# Reshaping an antibody Fv against a phage integrase SAM-like domain

The binder covers a largely helical surface, dotted with aromatic and charged side chains, on a phage integrase SAM-like domain-containing protein from Parabacteroides. The sequence may represent just one domain of that protein.

Target sequence: MTQNIFVYMDFQVARKREAGKDSTADLYRVVRNRLYRFWKGASLQWTDITTAMVDDFGGSLRAEGLAVNTVNSYLSSFRALCHTALREGLPGPACDPFAGLHLKREE

Starting Fv: VH: QVQLVESGGGLVKPGGSLRLSCAASGFTFSTAYMNWVRQAPGKGLEWVGRINDKLLDYTTDHAAPVKGRFAISRDDSENTLYLQMNSLKTEDTAVYYCTTGTSPFGGISFNGLDVWGQGTMVTVSS VL: DIQMTQSPSSLSASVGDRVTITCRAGQSIYLFLNWYQQKPGKAPKLLIYAASRLQSGVPSRFSGSGSGTDFTLTISSLQREDFATYYCQQIDSLSSFGGGTKVEIK

All structures and outcomes here come from computer predictions, and none is measured. Residues are numbered sequentially along each chain, without an antibody numbering scheme. Binder residues are marked VH or VL; unmarked residues belong to the target. Each mutant is made from, and compared with, the working design, meaning the best so far.

## Mutant 1

What does VH Leu55Ala/Thr102Gly/Asn111Phe do, with one swap in CDR-H2 and two in CDR-H3?

Result: Computed binding goes up, and this becomes the working design. VH Ala55 gives up leucine's packing against Arg37 but keeps the backbone hydrogen bond to it. VH position 102 stays out of steady contact, while VH Phe111 brushes Ala14, which the asparagine did not reach. The added ring may suit this nonpolar spot, but no swap can be credited alone.

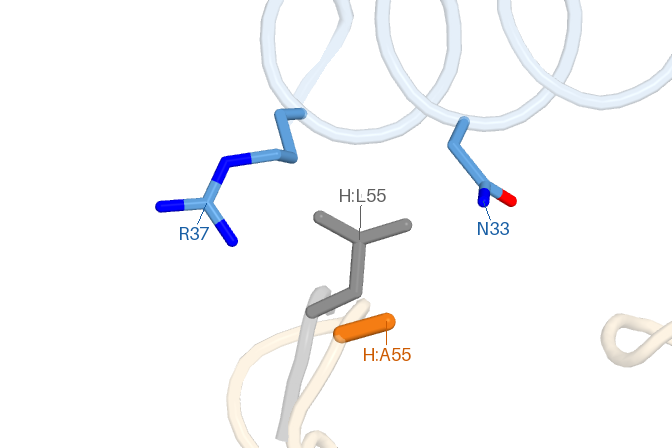
VH Leu55Ala beside the target's Asn33 and Arg37, with the old side chain gray, the new one orange and target residues blue. The close-ups each come from a single predicted structure, whose polar contacts are dashed; the text counts only contacts that most of the models share.

## Mutant 2

How does VH Gly107Asp with VL Tyr30Asn/Leu94Thr fare, spanning CDR-H3, L1 and L3?

Result: The mutant is far less likely to bind, by the model, and has no reliable placement. Of the replaced residues, only VL Tyr30 holds steady contacts, resting against Tyr8, Phe11 and Leu90 and hydrogen bonding to Glu88. Asparagine lacks both the ring and the reach, making it the leading suspect.

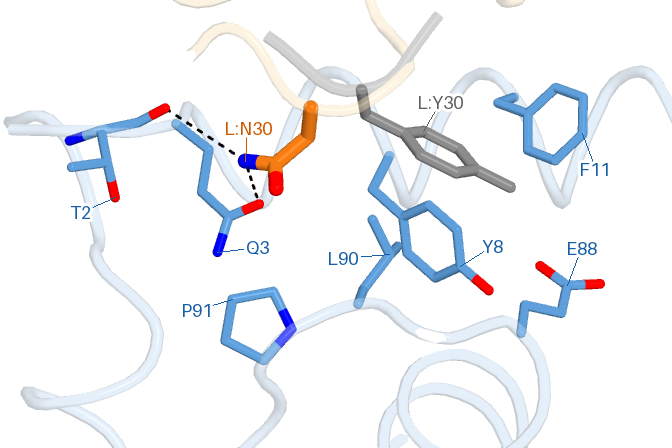
VL Tyr30Asn amid the target's Tyr8, Phe11, Glu88 and Leu90.

## Mutant 3

What follows from VH Ala55Glu/Leu56Glu in CDR-H2 and VL Asp92Leu in CDR-L3?

Result: Computed binding falls steeply, leaving no trustworthy complex. In the working design, VH Ala55 makes its backbone bond to Arg37, VH Leu56 lies against Asn33 and Tyr36, and VL Asp92 meets Gln3 and hydrogen bonds to Asn4. The swaps put charge at a packing site and remove a polar side chain from a bonding site; either could be costly.

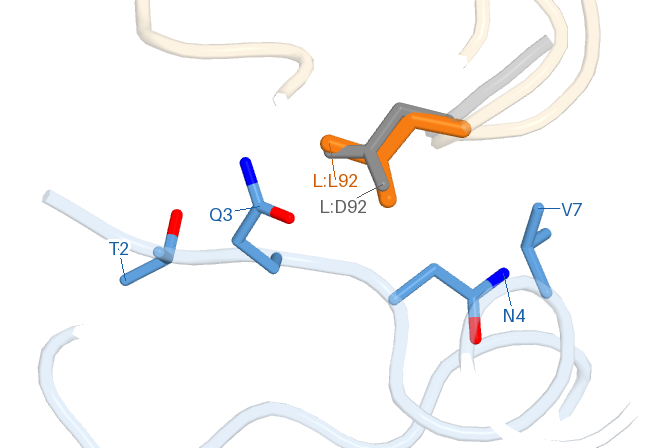
VL Asp92Leu overlaid on the earlier pose, near the target's Gln3, Asn4 and Val7.

## Mutant 4

What is the effect of VL Ile29Asn/Asp92Glu, in CDR-L1 and L3?

Result: The pair is predicted to diminish binding greatly, and no dependable pose emerges. Glutamate keeps the charge of VL Asp92, but its extra length may spoil the fit against Gln3 and Asn4. VL Ile29 only grazes Gln3, though a polar replacement could unsettle its loop.

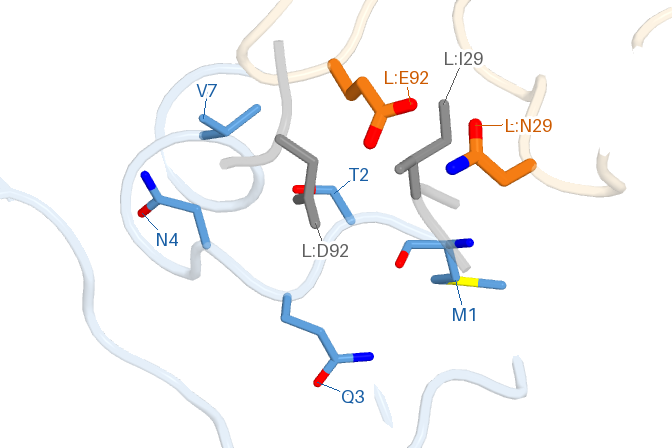
VL Asp92Glu and Ile29Asn near the target's Thr2, Gln3 and Asn4.

## Mutant 5

How does the model respond to VH Arg50Lys/Ser109Gly, in CDR-H2 and H3, with VL Asp92Lys?

Result: Computed binding drops sharply, and the Fv cannot be placed with confidence. Neither original VH residue steadily touches the target. VL Lys92 brings a long, oppositely charged side chain to the site by Gln3 and Asn4. Leucine, glutamate and lysine differ in charge but all outsize aspartate, hinting at limited room, although each comes with other swaps.

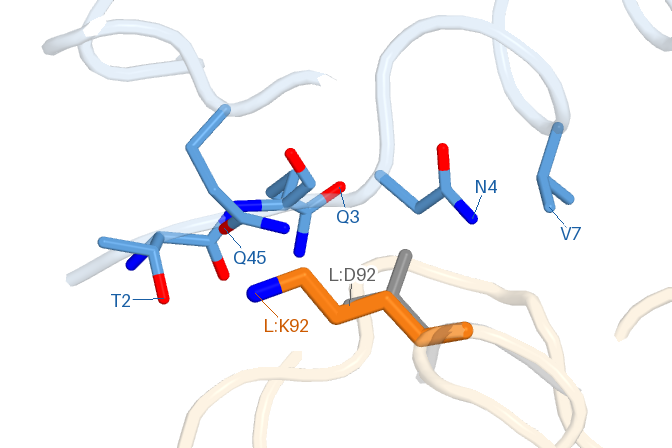
VL Asp92Lys superimposed on the earlier pose, beside the target's Gln3, Asn4 and Val7.

## Mutant 6

What happens with VH Gly106Asp in CDR-H3 and VL Asp92Ser?

Result: These swaps are predicted to boost binding, and both enter the working design. VL Ser92 loses the hydrogen bonding to Asn4 and only skims Gln3, Asn4 and Val7, so that bonding appears dispensable. VH Asp106 lightly touches the oppositely charged Arg17, where glycine had no steady contact. Nearby, VH Pro104 gains packing with Val13, and VH Phe105 gains a backbone bond to Arg17 and contact with Ala25. A better-seated CDR-H3 may explain the gain.

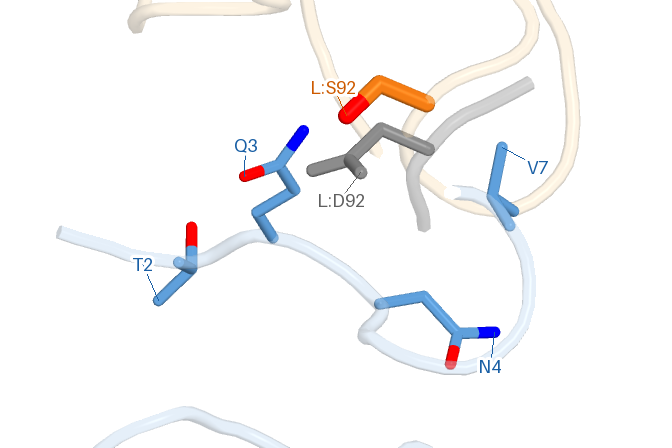
VL Asp92Ser next to the target's Gln3, Asn4 and Val7.

## Mutant 7

Where does VH Asp57Asn in CDR-H2, with VL Phe32Arg in CDR-L1, take the design?

Result: By the model, binding becomes much less likely, with no convincing pose. VH Asp57 only brushes Arg37, whereas VL Phe32 nestles against Val7, Tyr8 and Phe11. Putting a charge into that hydrophobic patch is the likelier cause.

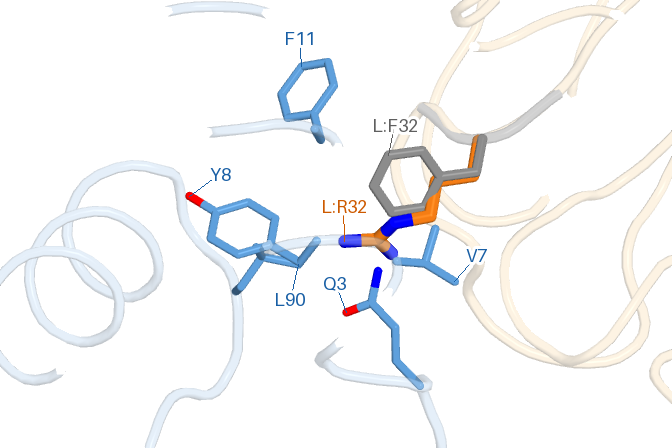
VL Phe32Arg laid over the earlier pose, facing the target's Val7, Tyr8 and Phe11.

## Mutant 8

What comes of VH Pro104Leu/Ile108Tyr, both in CDR-H3?

Result: Computed binding goes far down, and the Fv moves on the target. VH Pro104 rests on Asp10 and Val13, but leucine finds no lasting contact. VH Ile108 lies along Phe11, Ala14, Arg15 and Glu18, with a backbone bond to Glu18; tyrosine instead meets Val13 and Arg29 and bonds to Arg17. VH Tyr33, Leu56 and Phe105 also lose contacts. The loop's fit may depend on proline's rigidity, isoleucine's compactness or both.

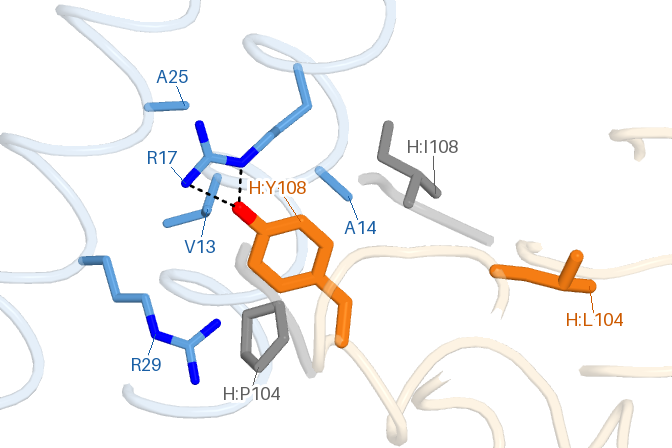
VH Ile108Tyr and Pro104Leu near the target's Val13, Arg17 and Arg29, with the old binder overlaid on the new pose.

## Mutant 9

How does VH Asn52Val in CDR-H2 perform alongside VL Leu31Ile in CDR-L1?

Result: The mutant is more likely to bind, by the model, and takes over as the working design. VL Ile31 packs against Phe11, which leucine only grazed, perhaps because its earlier branch fits the ring better. VH Val52 drops asparagine's faint contact with Tyr36. Elsewhere, VH Tyr33 gains packing with Asp10 and VH Leu56 a backbone bond to Tyr36, while VH Thr59 and Phe110 lose packing with Tyr36 and Asp10, respectively. Either swap could be responsible.

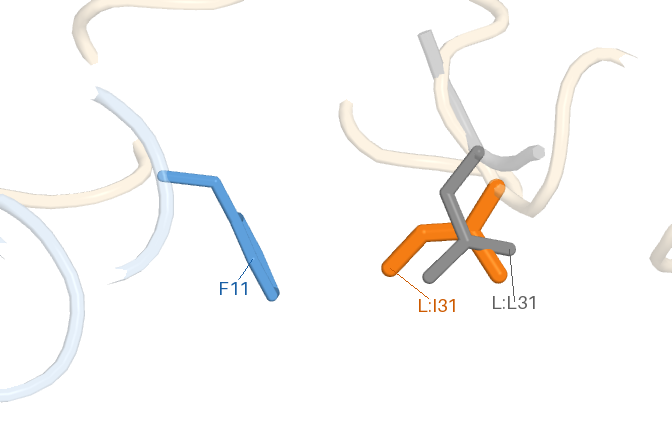
VL Leu31Ile beside the target's Phe11.

## Mutant 10

What does VH Tyr33Val/Ala55Gly do, in CDR-H1 and H2?

Result: A large fall in binding is predicted, along with a changed pose. VH Tyr33 leans on Asp10 and hydrogen bonds to it and to Arg32; valine, short and nonpolar, does neither. VH Gly55 forms a backbone bond to Arg37, where alanine now only skims Asn33 and Arg37. VH Phe110 and VL Ser92 gain contacts, but VH Leu56 and Thr59 lose their bonds to Tyr36. The missing tyrosine plausibly outweighs the gains.

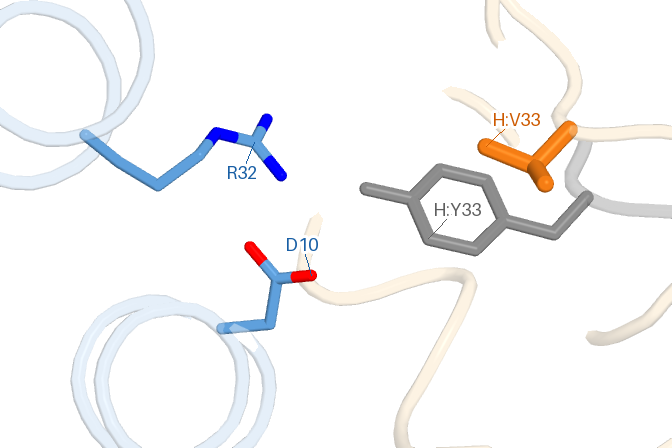
VH Tyr33Val near the target's Asp10 and Arg32.

## Mutant 11

What is the outcome of VH Ser103Asp in CDR-H3 with VL Phe32Ser?

Result: Computed binding plunges, and no credible arrangement is found. VH Ser103 has no steady contact to lose, but serine at VL 32 cannot cover Val7, Tyr8 and Phe11 as phenylalanine does. Together with mutant 7, this suggests that the patch needs a large hydrophobic partner.

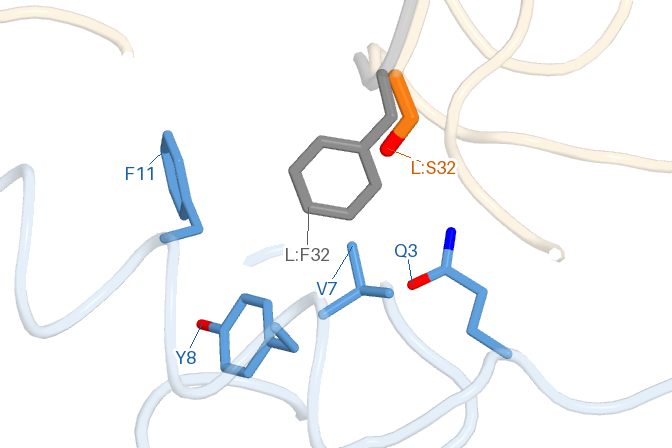
VL Phe32Ser placed on the earlier pose, opposite the target's Val7, Tyr8 and Phe11.

## Mutant 12

How does VL Ile91Val/Ser92Asp/Ser93Pro, all in CDR-L3, compare?

Result: Computed binding goes down. VL Val91 grazes Val7 just as isoleucine does, and VL Asp92 adds a faint touch of Thr2 without recovering its earlier bonds. VL Pro93 meets Asn4, which VL Ser93 does not. Farther away, VH Thr59 regains packing with Tyr36, but VH Leu56 loses its bond there and VL Tyr30 its packing with Glu88. The local contacts do not explain the decline.

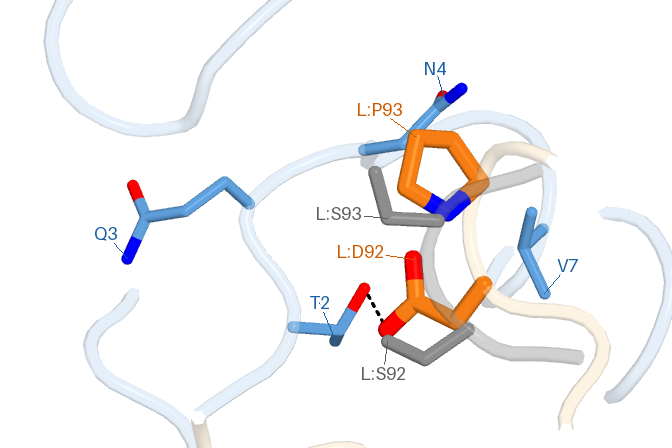
VL Ser92Asp and Ser93Pro by the target's Thr2, Gln3, Asn4 and Val7.

## Mutant 13

What follows from VH Leu56Phe with VL Ser28Met in CDR-L1?

Result: This mutant is much less likely to bind, by the model, which settles on no reliable pose. VH Leu56 fits against Arg32 and Tyr36 and bonds to the latter through the backbone. Phenylalanine is also hydrophobic, but its rigid ring may not fit. VL Ser28 merely brushes Gln3, though the larger methionine could also contribute.

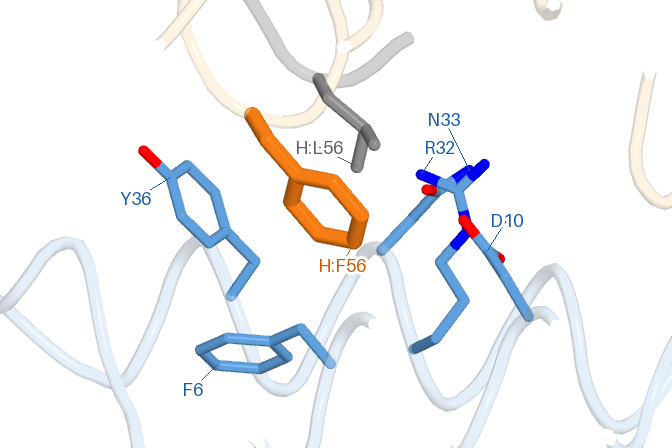
VH Leu56Phe among the target's Arg32, Asn33 and Tyr36.

## Mutant 14

What happens with VL Ile29Asp/Ser92Asp?

Result: These swaps are predicted to diminish binding severely. VL Asp29 grazes Gly89, where isoleucine has no steady contact, and VL Asp92 skims Met1 and Gln3 in place of serine's Gln3, Asn4 and Val7. VL Tyr30 loses its bond to Glu88, VL Ile31 its packing with Phe11, and VL Phe32 its packing with Tyr8. As mutant 4 also hints, VL Ile29 may brace CDR-L1 from behind.

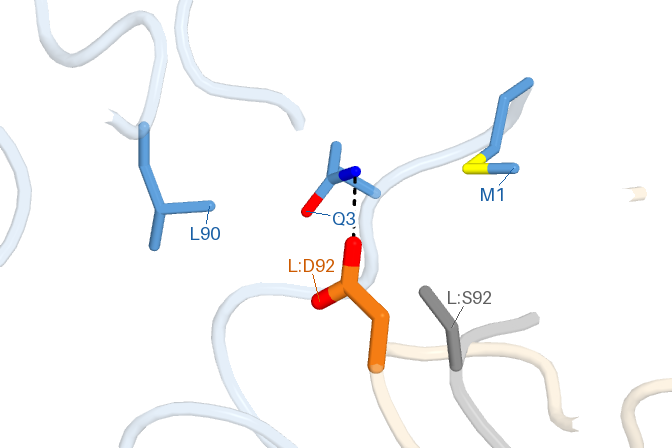
VL Ser92Asp near the target's Met1, Gln3 and Leu90.

## Mutant 15

What is the effect of VH Leu56His with VL Ser28Asp?

Result: The model makes this mutant less likely to bind. VH His56 keeps packing with Arg32 and Tyr36, adds Asn33, and hydrogen bonds to Arg32 and Asn33. However, leucine's backbone bond to Tyr36 disappears, as do VH Tyr33's bond to Arg32 and packing with Asp10. VL Asp28 loses serine's slight contact with Gln3. Histidine's new bonds may come at the expense of more useful ones.

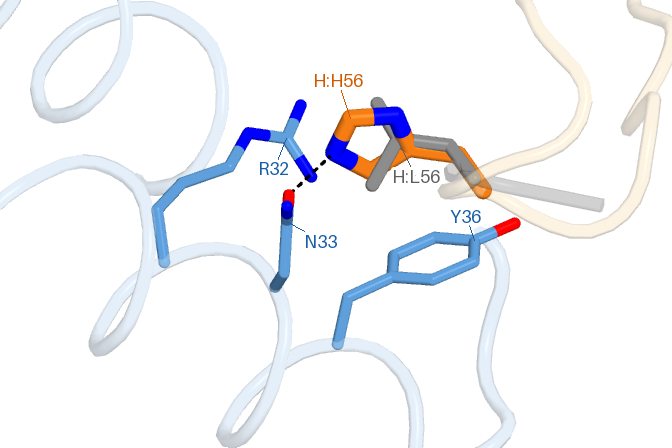
VH Leu56His beside the target's Arg32, Asn33 and Tyr36.

## Mutant 16

How does VL Ile91Leu/Ser92Thr fare?

Result: Computed binding declines steeply as the Fv repositions. VL Leu91 brushes Phe11 instead of Val7, and VL Thr92 trades serine's light contacts for Thr2 and Phe11. CDR-H2 gains contacts, including a salt bridge from VH Asp53 to Arg32, but VH Ile108 leaves Phe11, Ala14 and Arg15. Even modest changes of shape in CDR-L3 seem able to disturb the whole fit.

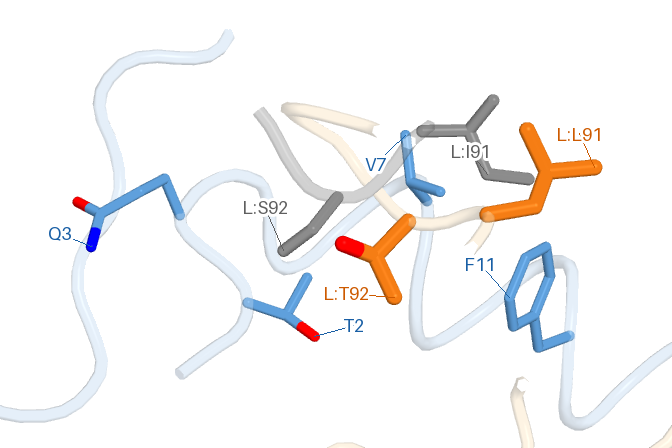
VL Ser92Thr and Ile91Leu near the target's Thr2, Val7 and Phe11.

## What the target wants

The best design overall is mutant 9, carrying VH Asn52Val/Leu55Ala/Thr102Gly/Gly106Asp/Asn111Phe and VL Leu31Ile/Asp92Ser. Its computed binding is far above that of the starting Fv, and its interface is modelled with moderate confidence.

Final Fv: VH: QVQLVESGGGLVKPGGSLRLSCAASGFTFSTAYMNWVRQAPGKGLEWVGRIVDKALDYTTDHAAPVKGRFAISRDDSENTLYLQMNSLKTEDTAVYYCTTGGSPFDGISFFGLDVWGQGTMVTVSS VL: DIQMTQSPSSLSASVGDRVTITCRAGQSIYIFLNWYQQKPGKAPKLLIYAASRLQSGVPSRFSGSGSGTDFTLTISSLQREDFATYYCQQISSLSSFGGGTKVEIK

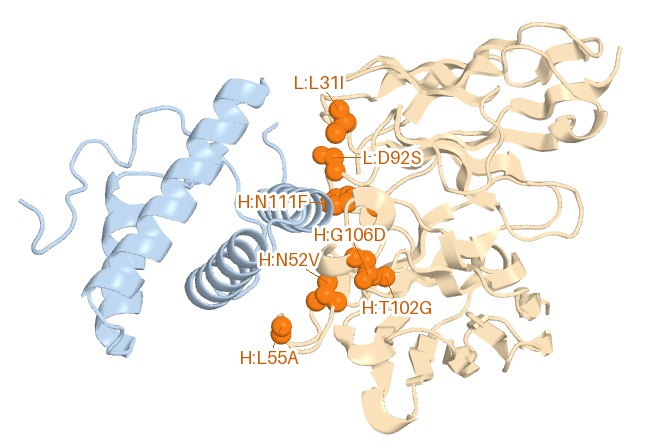
The whole final complex, with the target pale blue, the binder pale orange and side chains that differ from the start as orange spheres.

Because swaps always come in groups, single-position preferences remain inferences. The predictions favor hydrophobic and aromatic cover around Phe11, supplied by VL Tyr30, Ile31 and Phe32 and by VH Ile108 and Phe111. VL Tyr30 also bonds to Glu88, and VL Arg53 forms a salt bridge with Glu18. In CDR-H3, they favor rigid VH Pro104 against Asp10 and Val13, and VH Phe105 against Arg17 and Ala25. On the neighboring surface, they favor VH Tyr33 bonding to Asp10 and Arg32, with aliphatic VH Leu56 and the hydroxyl-bearing VH Thr59 engaging Tyr36. At VL 92, small, neutral serine accompanies the best results.

The predictions argue against polar replacements at VL 29, 30 and 32, rings or charge at VH 56, shortening VH Tyr33, and bulkier residues at VL 92 or VH 104 and 108. They favor keeping these contacts together over gaining new bonds that displace them.